Interviewer: How does a small protein grip a site where greasy side chains and exposed backbone lie among charged groups? The target comes from a Lunatimonas DNA-binding response regulator/sensor histidine kinase, and the binder is a 92-residue minibinder.

The target sequence: MQKILLAEDDKGANLMVSKVLTSKGLQVLSAFNGQEAIELFDSNQIDLVITDIMMPIVDGIELLDYIRSTPAKGHVPIIGFSAGNKEKIFERLKINQFDLFFEKPVDLKNLAAKVFELL

The starting binder: MERLRRLAREFFEEIEALAAREGQPPGEPPTDIDLSGLRVFFSSEPVVVEVEIVTADGRRGRLRRRFTDPELAEEASRRAIAVLREARRLAQ

Predicted complex (target, then binder):
């Protein structure tokens, strides 16, 4: 069973995304900030990461950079949830890239479909 | 490196063909395509595919195609995802 790391600081949104993905047969590990996401990523075999870009403590771009720099695990697919300020996000992205972006509000059925396509 | 460049050229041609089916005019052909900058955006509408290119004058730029027809948008997103997975495999 494939394991999804979901990093989203809004607890209601985190639960909603998690429920949709688990209803499709995926295991979801929820993190509510980027530091929790790093800890879960380091201690588990993660098949795909979904992260909000704007999060407290460690944000989604910092999480991206961490994951991409991790030996043997750095190629895991990563989806970013974008709040709509794409130019500011792109200024911070250098050599590392998300695989997909979903602009908020996120279409959860489409998200689930794209998760399976990336797996 | 040569396999990755071939993949990039094939992907560019596929996306341009889909853009033409939606009536989007062709741009100047790039001399190179860099898949490391490939980005796919999903919003309520449209689906946007962006990729880094090298223009004929040697400058770096971005090619951006927007797909609003649902069939073409789905096809574009499927091709982009397949290319991302293959590029990741080739780059390790």
């Amino acid at each position: 069973m494939q394991k999804i790391l979901l990093a989203e600081d809004d607890k209601g949104a985190n639960l909603m995304v998690s429920k949709v993905l688990t209803s499709k047969g995926l295991q979801v590990l929820s993190a509510f900030n980027g530091q929790e996401a790093i800890e879960l990523f380091d201690s588990n075999q993660i098949d795909l990461v979904i992260t909000d870009i704007m999060m407290p403590i460690v944000d989604g771009i910092e999480l991206l950079d961490y994951i991409r720099s991790t030996p043997a695990k750095g190629h895991v697919p990563i989806i970013g949830f974008s709040a709509g300020n794409k130019e500011k996000i792109f200024e911070r992205l250098k050599i590392n890239q998300f695989d997909l972006f979903f602009e908020k509000p996120v279409d959860l059925k489409n998200l689930a479909a794209k998760v399976f396509e990336l797996l | 490196m040569e396999r990755l460049r071939r993949l990039a050229r094939e992907f560019f041609e596929e996306i341009e063909a889909l853009a033409a089916r939606e009536g989007q005019p062709p741009g100047e052909p790039p001399t190179d395509i860099d898949l490391s900058g490939l980005r796919v955006f999903f919003s309520s509408e449209p689906v946007v595919v962006e990729v880094e290119i090298v223009t004929a004058d040697g400058r770096r730029g971005r090619l951006r195609r927007r797909f609003t027809d649902p069939e073409l948008a789905e096809e574009a997103s499927r091709r982009a995802i397949a290319v991302l997975r293959e590029a990741r495999r080739l780059a390790q």

Designer: Every structure and outcome here is computed, not measured. At the start, the binder's second strand pairs with the target's strand at Phe101 and Glu103, while its second helix lies across target Leu100, Lys114 and Leu118.

Interviewer: Does p.Leu38Ala/p.Arg85Leu make it a better binder?

Designer: No, a far worse one, by prediction. Binder Leu38 only grazes target Phe98, whereas Arg85 hydrogen-bonds to the target backbone at Glu117 and Leu119. A leucine side chain cannot do that, but the variant has no reliable placement, and either change could be responsible.

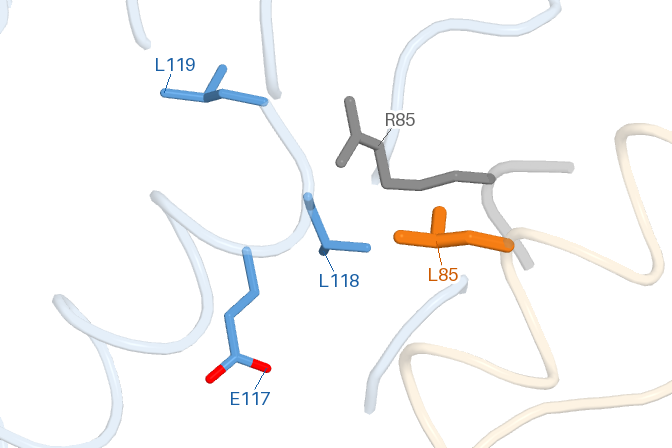
p.Arg85Leu near target Glu117, Leu118 and Leu119, with the old side chain gray, the new one orange and target residues blue. Each close-up shows one of several predicted models, with close polar atoms joined by dashes; the text counts only contacts that most of the models share.

Interviewer: Is p.Arg85Glu/p.Arg88Gln predicted to bind more tightly or more loosely?

Designer: Much more loosely, with no dependable pose. Binder Arg88 normally hydrogen-bonds to target His75's backbone and forms a salt bridge with Asp99. Removing both arginines and putting an acid near target Glu117 probably suits this region poorly.

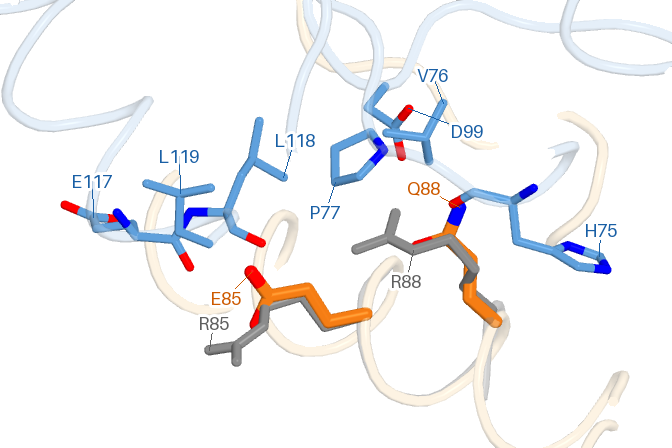
p.Arg85Glu/p.Arg88Gln laid onto the earlier pose, near target His75, Asp99 and Glu117.

Interviewer: Does p.Leu38Phe/p.Arg39Gln favour binding or disfavour it?

Designer: The prediction disfavours it, and leaves the pose uncertain. Binder Arg39 rests against target Phe90 and Phe101 and hydrogen-bonds to Gln97. Glutamine may lack the reach, or phenylalanine may crowd the binder's loop.

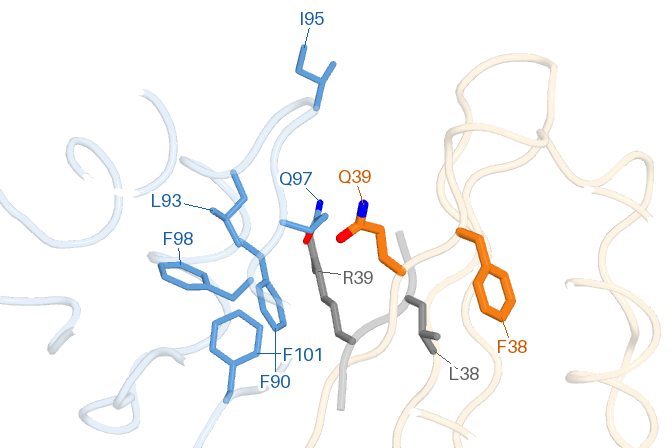
p.Leu38Phe/p.Arg39Gln laid onto the earlier pose, near target Phe90, Gln97 and Phe98.

Interviewer: Does p.Val40Tyr/p.Phe41Trp show enhanced affinity?

Designer: No, predicted affinity is diminished, and no clear pose emerges. Binder Val40 touches target Leu100 and pairs with Phe101's backbone, while binder Phe41 meets target Lys86, Phe90 and Phe101. Larger rings may hold the strands apart.

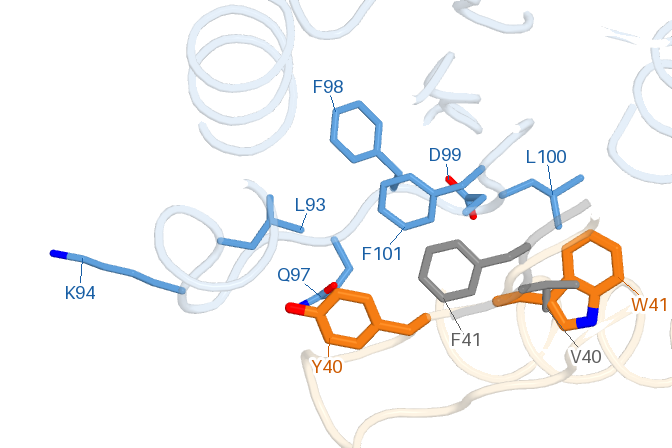
p.Val40Tyr/p.Phe41Trp laid onto the earlier pose, near target Leu100 and Phe101.

Interviewer: Does p.Glu52Pro/p.Ala82Arg make a better binder?

Designer: Yes, in the prediction, and this design becomes the current lead. Neither position, in the binder's third strand and second helix respectively, touches the target steadily before or after, so contacts don't explain the gain.

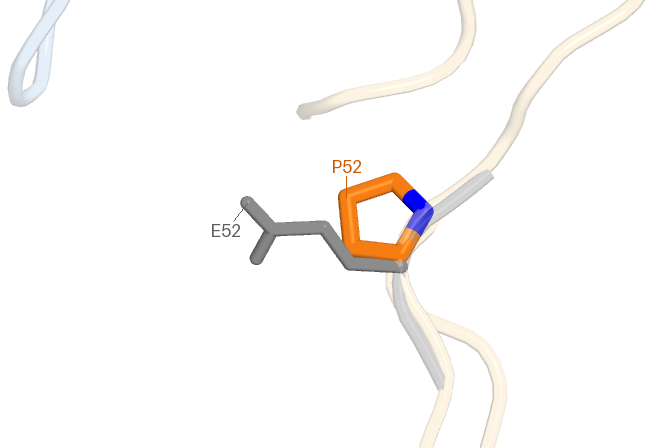
p.Glu52Pro, with no target residue close enough to draw.

Interviewer: Is p.Phe41Leu expected to bind more tightly or more loosely than the current lead?

Designer: More tightly, so it is carried forward. Leucine keeps contact with target Lys86 and Phe101 but gives up Phe90. A smaller hydrophobic side chain may sit more comfortably beside the paired strands.

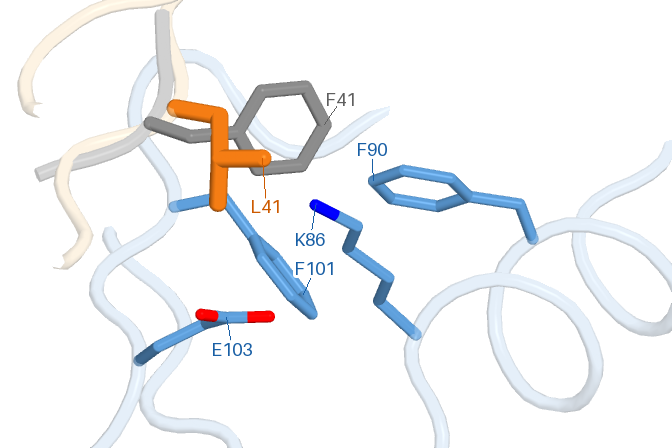
p.Phe41Leu among target Lys86, Phe90, Phe101 and Glu103.

Interviewer: Does p.Glu14Phe favour binding?

Designer: It strongly disfavours predicted binding. Neither residue at this position in the binder's first helix has a steady target contact. Binder Leu41 shifts from target Lys86 to Phe90, but that hardly explains so large a loss.

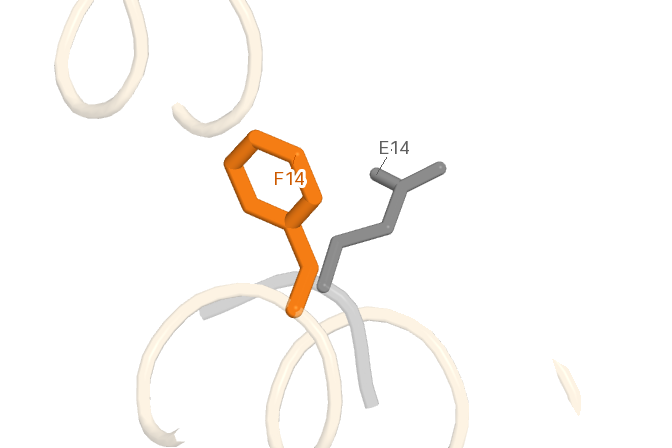
p.Glu14Phe, with no target residue within drawing range.

Interviewer: Does p.Leu84Lys/p.Arg88Leu enhance affinity?

Designer: No, it is predicted to fall sharply, with no trustworthy pose. Binder Leu84 lies against target Asp99 and Leu118, and Arg88 against His75, Pro77 and Asp99. Swapping the hydrophobic and charged positions plausibly mismatches both.

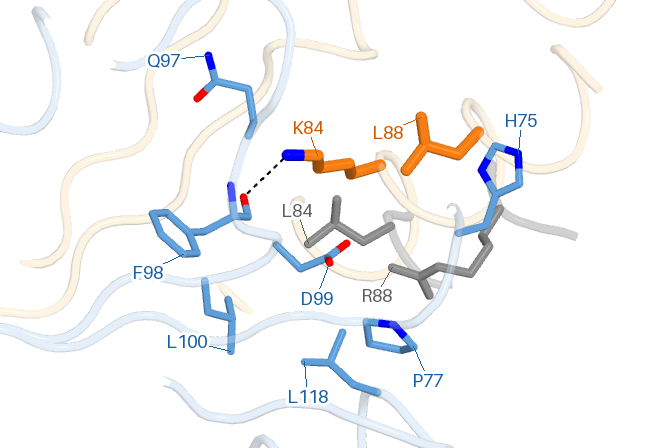
p.Leu84Lys/p.Arg88Leu near target His75, Pro77, Asp99 and Leu118.

Interviewer: Is p.Ala87Leu a better binder?

Designer: Yes, as modelled, and it becomes the current lead. Binder position 87 has no steady target contact either way. Nearby, binder Ala91 now meets target His75, while Arg85 loses its side-on contact with target Leu118 and Arg88 its salt bridge with Asp99. Perhaps the helix settles differently.

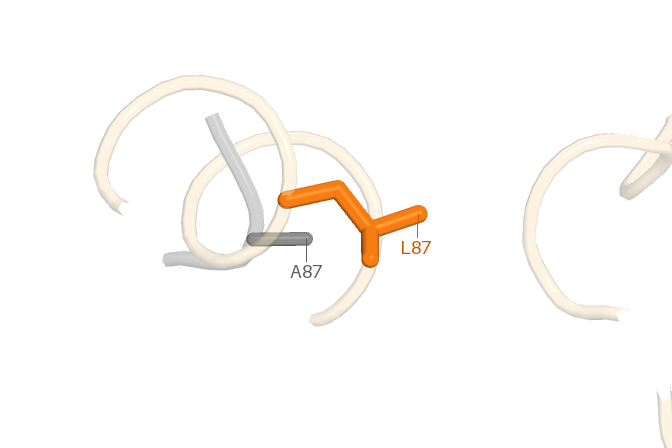
p.Ala87Leu, with no target residue near enough to show.

Interviewer: Does p.Glu74Gln bind more tightly or more loosely?

Designer: Neither; it is predicted to bind about as well, and Glu74 stays. A hydrogen bond replaces the salt bridge with target Lys114, and the like charge near target Glu117 disappears. Those effects may cancel.

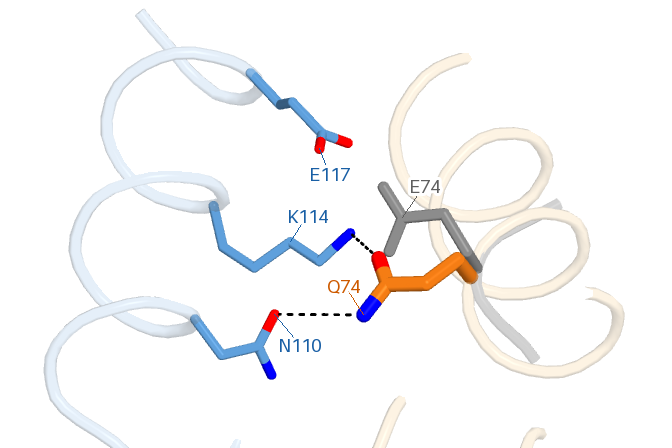
p.Glu74Gln near target Asn110, Lys114 and Glu117.

Interviewer: Does p.Arg39Gly/p.Leu84Arg favour binding or disfavour it?

Designer: It heavily disfavours it in the model. Glycine loses the contact with target Phe90 and the hydrogen bond to Gln97. The new Arg84 forms a salt bridge with target Asp99 but also approaches the positive Arg68. Binder Leu41 again trades target Lys86 for Phe90. The blame cannot be divided between the changes.

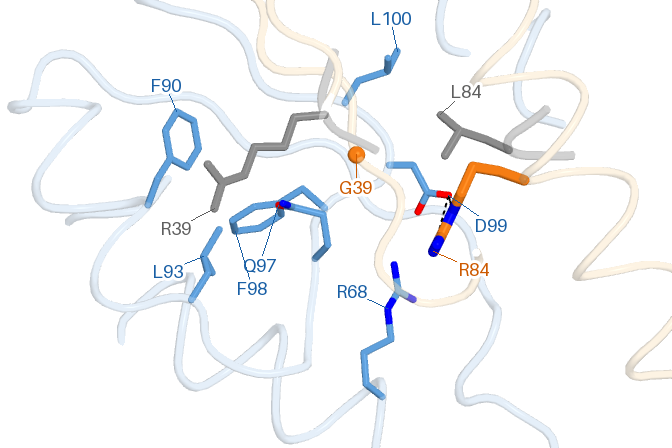
p.Arg39Gly/p.Leu84Arg near target Arg68, Phe90, Gln97 and Asp99.

Interviewer: Does p.Phe42Asp show enhanced affinity?

Designer: No, computed affinity is greatly diminished, and the pose is unresolved. Binder Phe42 nestles against target Leu100, Phe102 and Lys114 while its backbone pairs with Phe101 and Glu103. Aspartate would put a small, charged group into largely greasy surroundings.

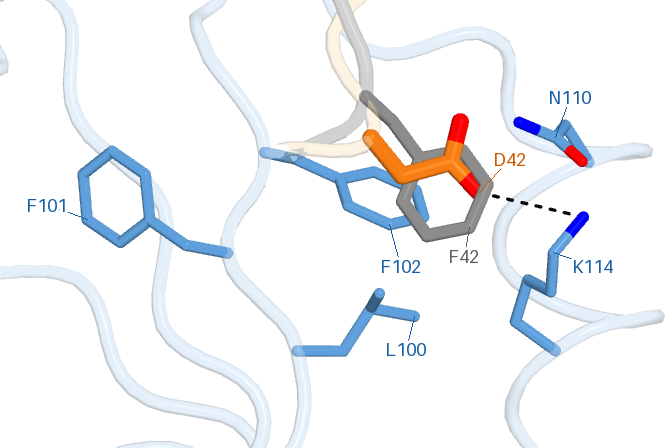
p.Phe42Asp near target Leu100, Phe102 and Lys114.

Interviewer: Does p.Phe42His make a better binder?

Designer: No, a far worse one is predicted. Histidine preserves the backbone pairing and contacts with target Phe102 and Lys114, but loses Leu100. Binder Arg85 regains target Leu118, to no avail. Both replacements suggest that position 42 needs a large nonpolar side chain.

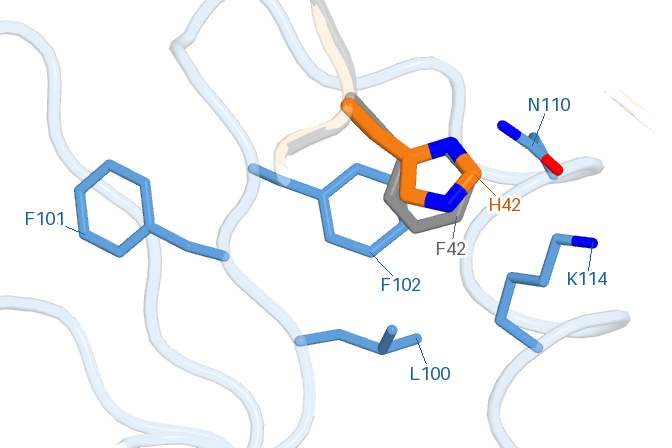
p.Phe42His near target Leu100, Phe102 and Lys114.

Interviewer: Is p.Val40Trp predicted to bind more tightly or more loosely?

Designer: Far more loosely, with no reliable placement. Valine is compact and suits a strand, and tryptophan probably cannot fit against target Leu100 while the backbones stay paired.

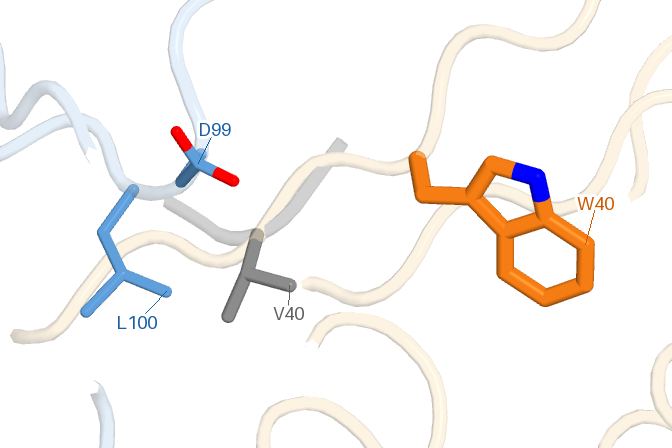
p.Val40Trp laid onto the earlier pose, beside target Asp99 and Leu100.

Interviewer: Does p.Val40Pro favour binding?

Designer: It strongly disfavours modelled binding, again without a clear pose. Proline lacks a backbone NH and distorts strands, which probably spoils the pairing with target Phe101. Position 40 seems to need both modest size and regular strand geometry.

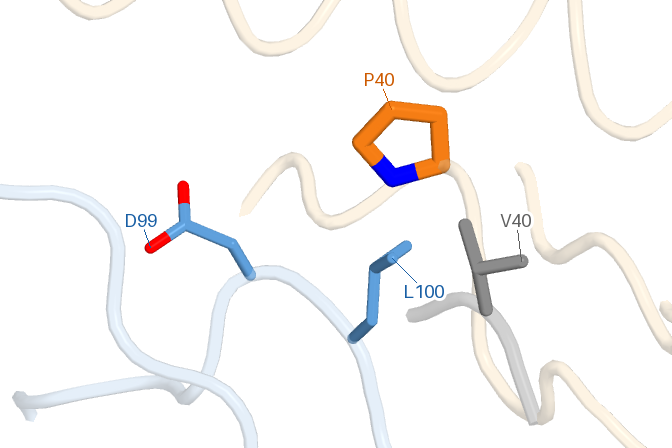
p.Val40Pro laid onto the earlier pose, beside target Asp99 and Leu100.

Interviewer: Does p.Ser77Ala enhance affinity?

Designer: No, predicted affinity is comparable, and Ser77 stays. Its hydrogen bond to target Lys114 gives way to a faint touch, so that bond appears dispensable.

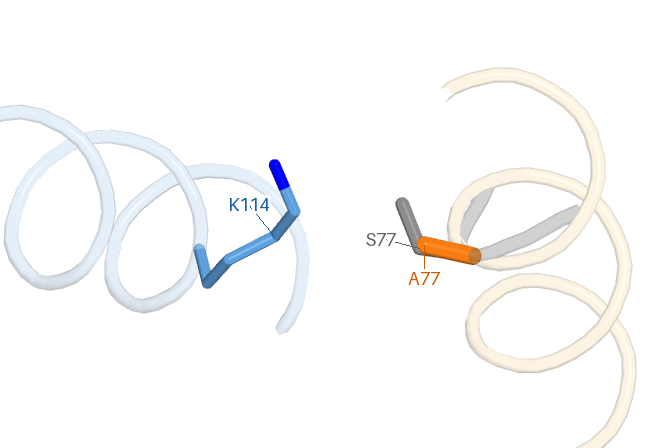
p.Ser77Ala beside target Lys114.

Interviewer: Does p.Leu41Thr/p.Arg78Tyr improve the binder?

Designer: No, it is predicted to be no different, and the current lead stands. Threonine keeps Leu41's contact with target Glu103 but loses Lys86 and Phe101. Tyrosine, like the arginine before it, just brushes target Glu117, and binder Ser77 loses its bond to target Lys114. Position 41 may be tolerant, unless the changes offset each other.

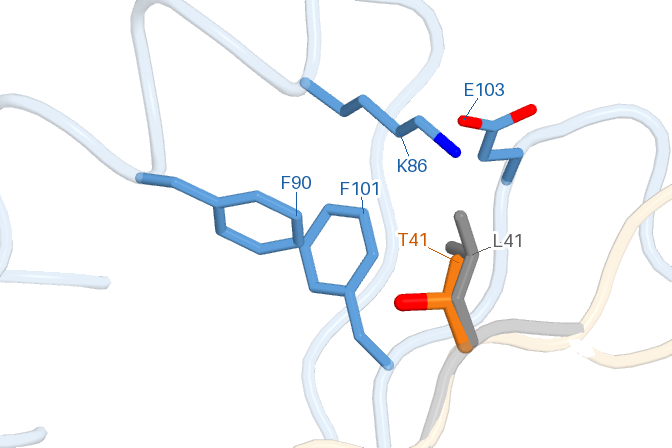
p.Leu41Thr among target Lys86, Phe90, Phe101 and Glu103.

Interviewer: Does p.Pro46Gly bind more tightly or more loosely?

Designer: More tightly, by prediction, making it the current lead. Neither residue at this position in the binder's third strand holds a target contact. Glycine may relax the backbone, but contacts offer no explanation.

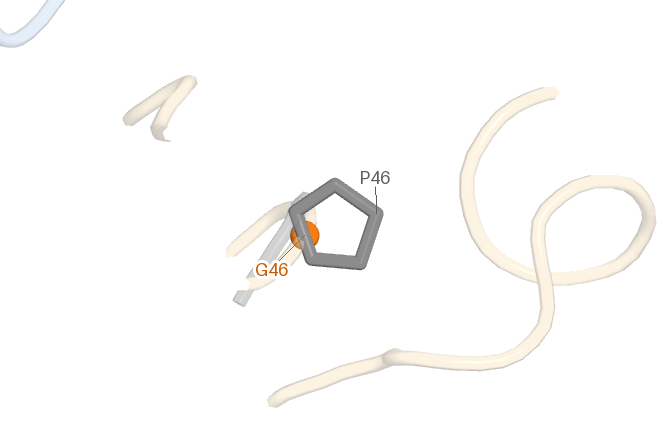
p.Pro46Gly, with no target residue close enough to draw.

Interviewer: Does p.Ile81Asn/p.Ala91Asn favour binding or disfavour it?

Designer: The prediction strongly disfavours it and gives no dependable pose. Binder Ile81 sits against target Leu100, Glu117 and Leu118, and Ala91 against His75. Asparagine is polar and a poor helix former, so either change could hurt.

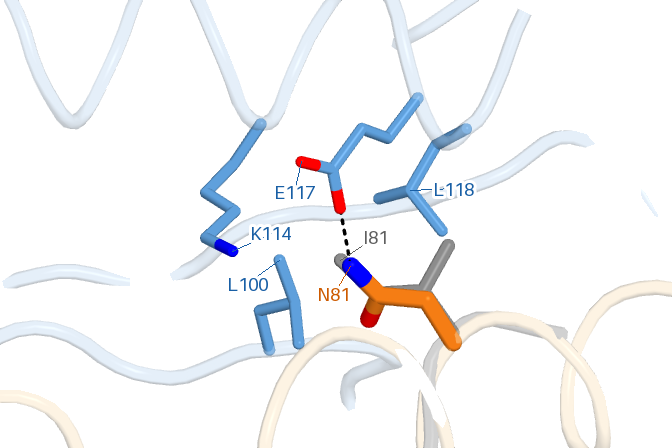
p.Ile81Asn near target Leu100, Lys114, Glu117 and Leu118.

Interviewer: Which design is best overall?

Designer: The one carrying p.Phe41Leu/p.Pro46Gly/p.Glu52Pro/p.Ala82Arg/p.Ala87Leu. It is predicted to bind far better than the start, with a confidently modelled interface, though only position 41 among those changed steadily touches the target.

Its sequence: MERLRRLAREFFEEIEALAAREGQPPGEPPTDIDLSGLRVLFSSEGVVVEVPIVTADGRRGRLRRRFTDPELAEEASRRAIRVLRELRRLAQ

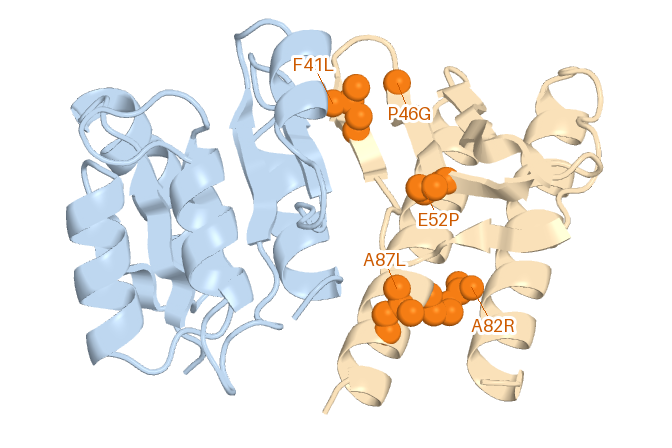
The final complex, with the target pale blue, the binder pale orange and side chains that differ from the start as orange spheres.

Interviewer: What does this target want from a binder?

Designer: The predictions favour a strand paired with target Phe101 and Glu103, carrying compact valine at binder position 40, leucine over phenylalanine at 41, and phenylalanine at 42 against target Leu100 and Phe102. On the helix, they favour hydrophobic Ile81 and Leu84 near target Leu118. At the edges, they favour binder Arg39 reaching target Gln97, and Arg85 and Arg88 hydrogen-bonding to the target's backbone around Glu117 to Leu119. The evidence for those helix and edge residues comes only from paired changes.

Binder positions 74 and 77, facing target Lys114, are more forgiving, and positions outside the interface can matter in either direction. The predictions argue against bulky rings or proline at 40, polar side chains at 42, and trading the helix's hydrophobic contacts for polar or charged ones.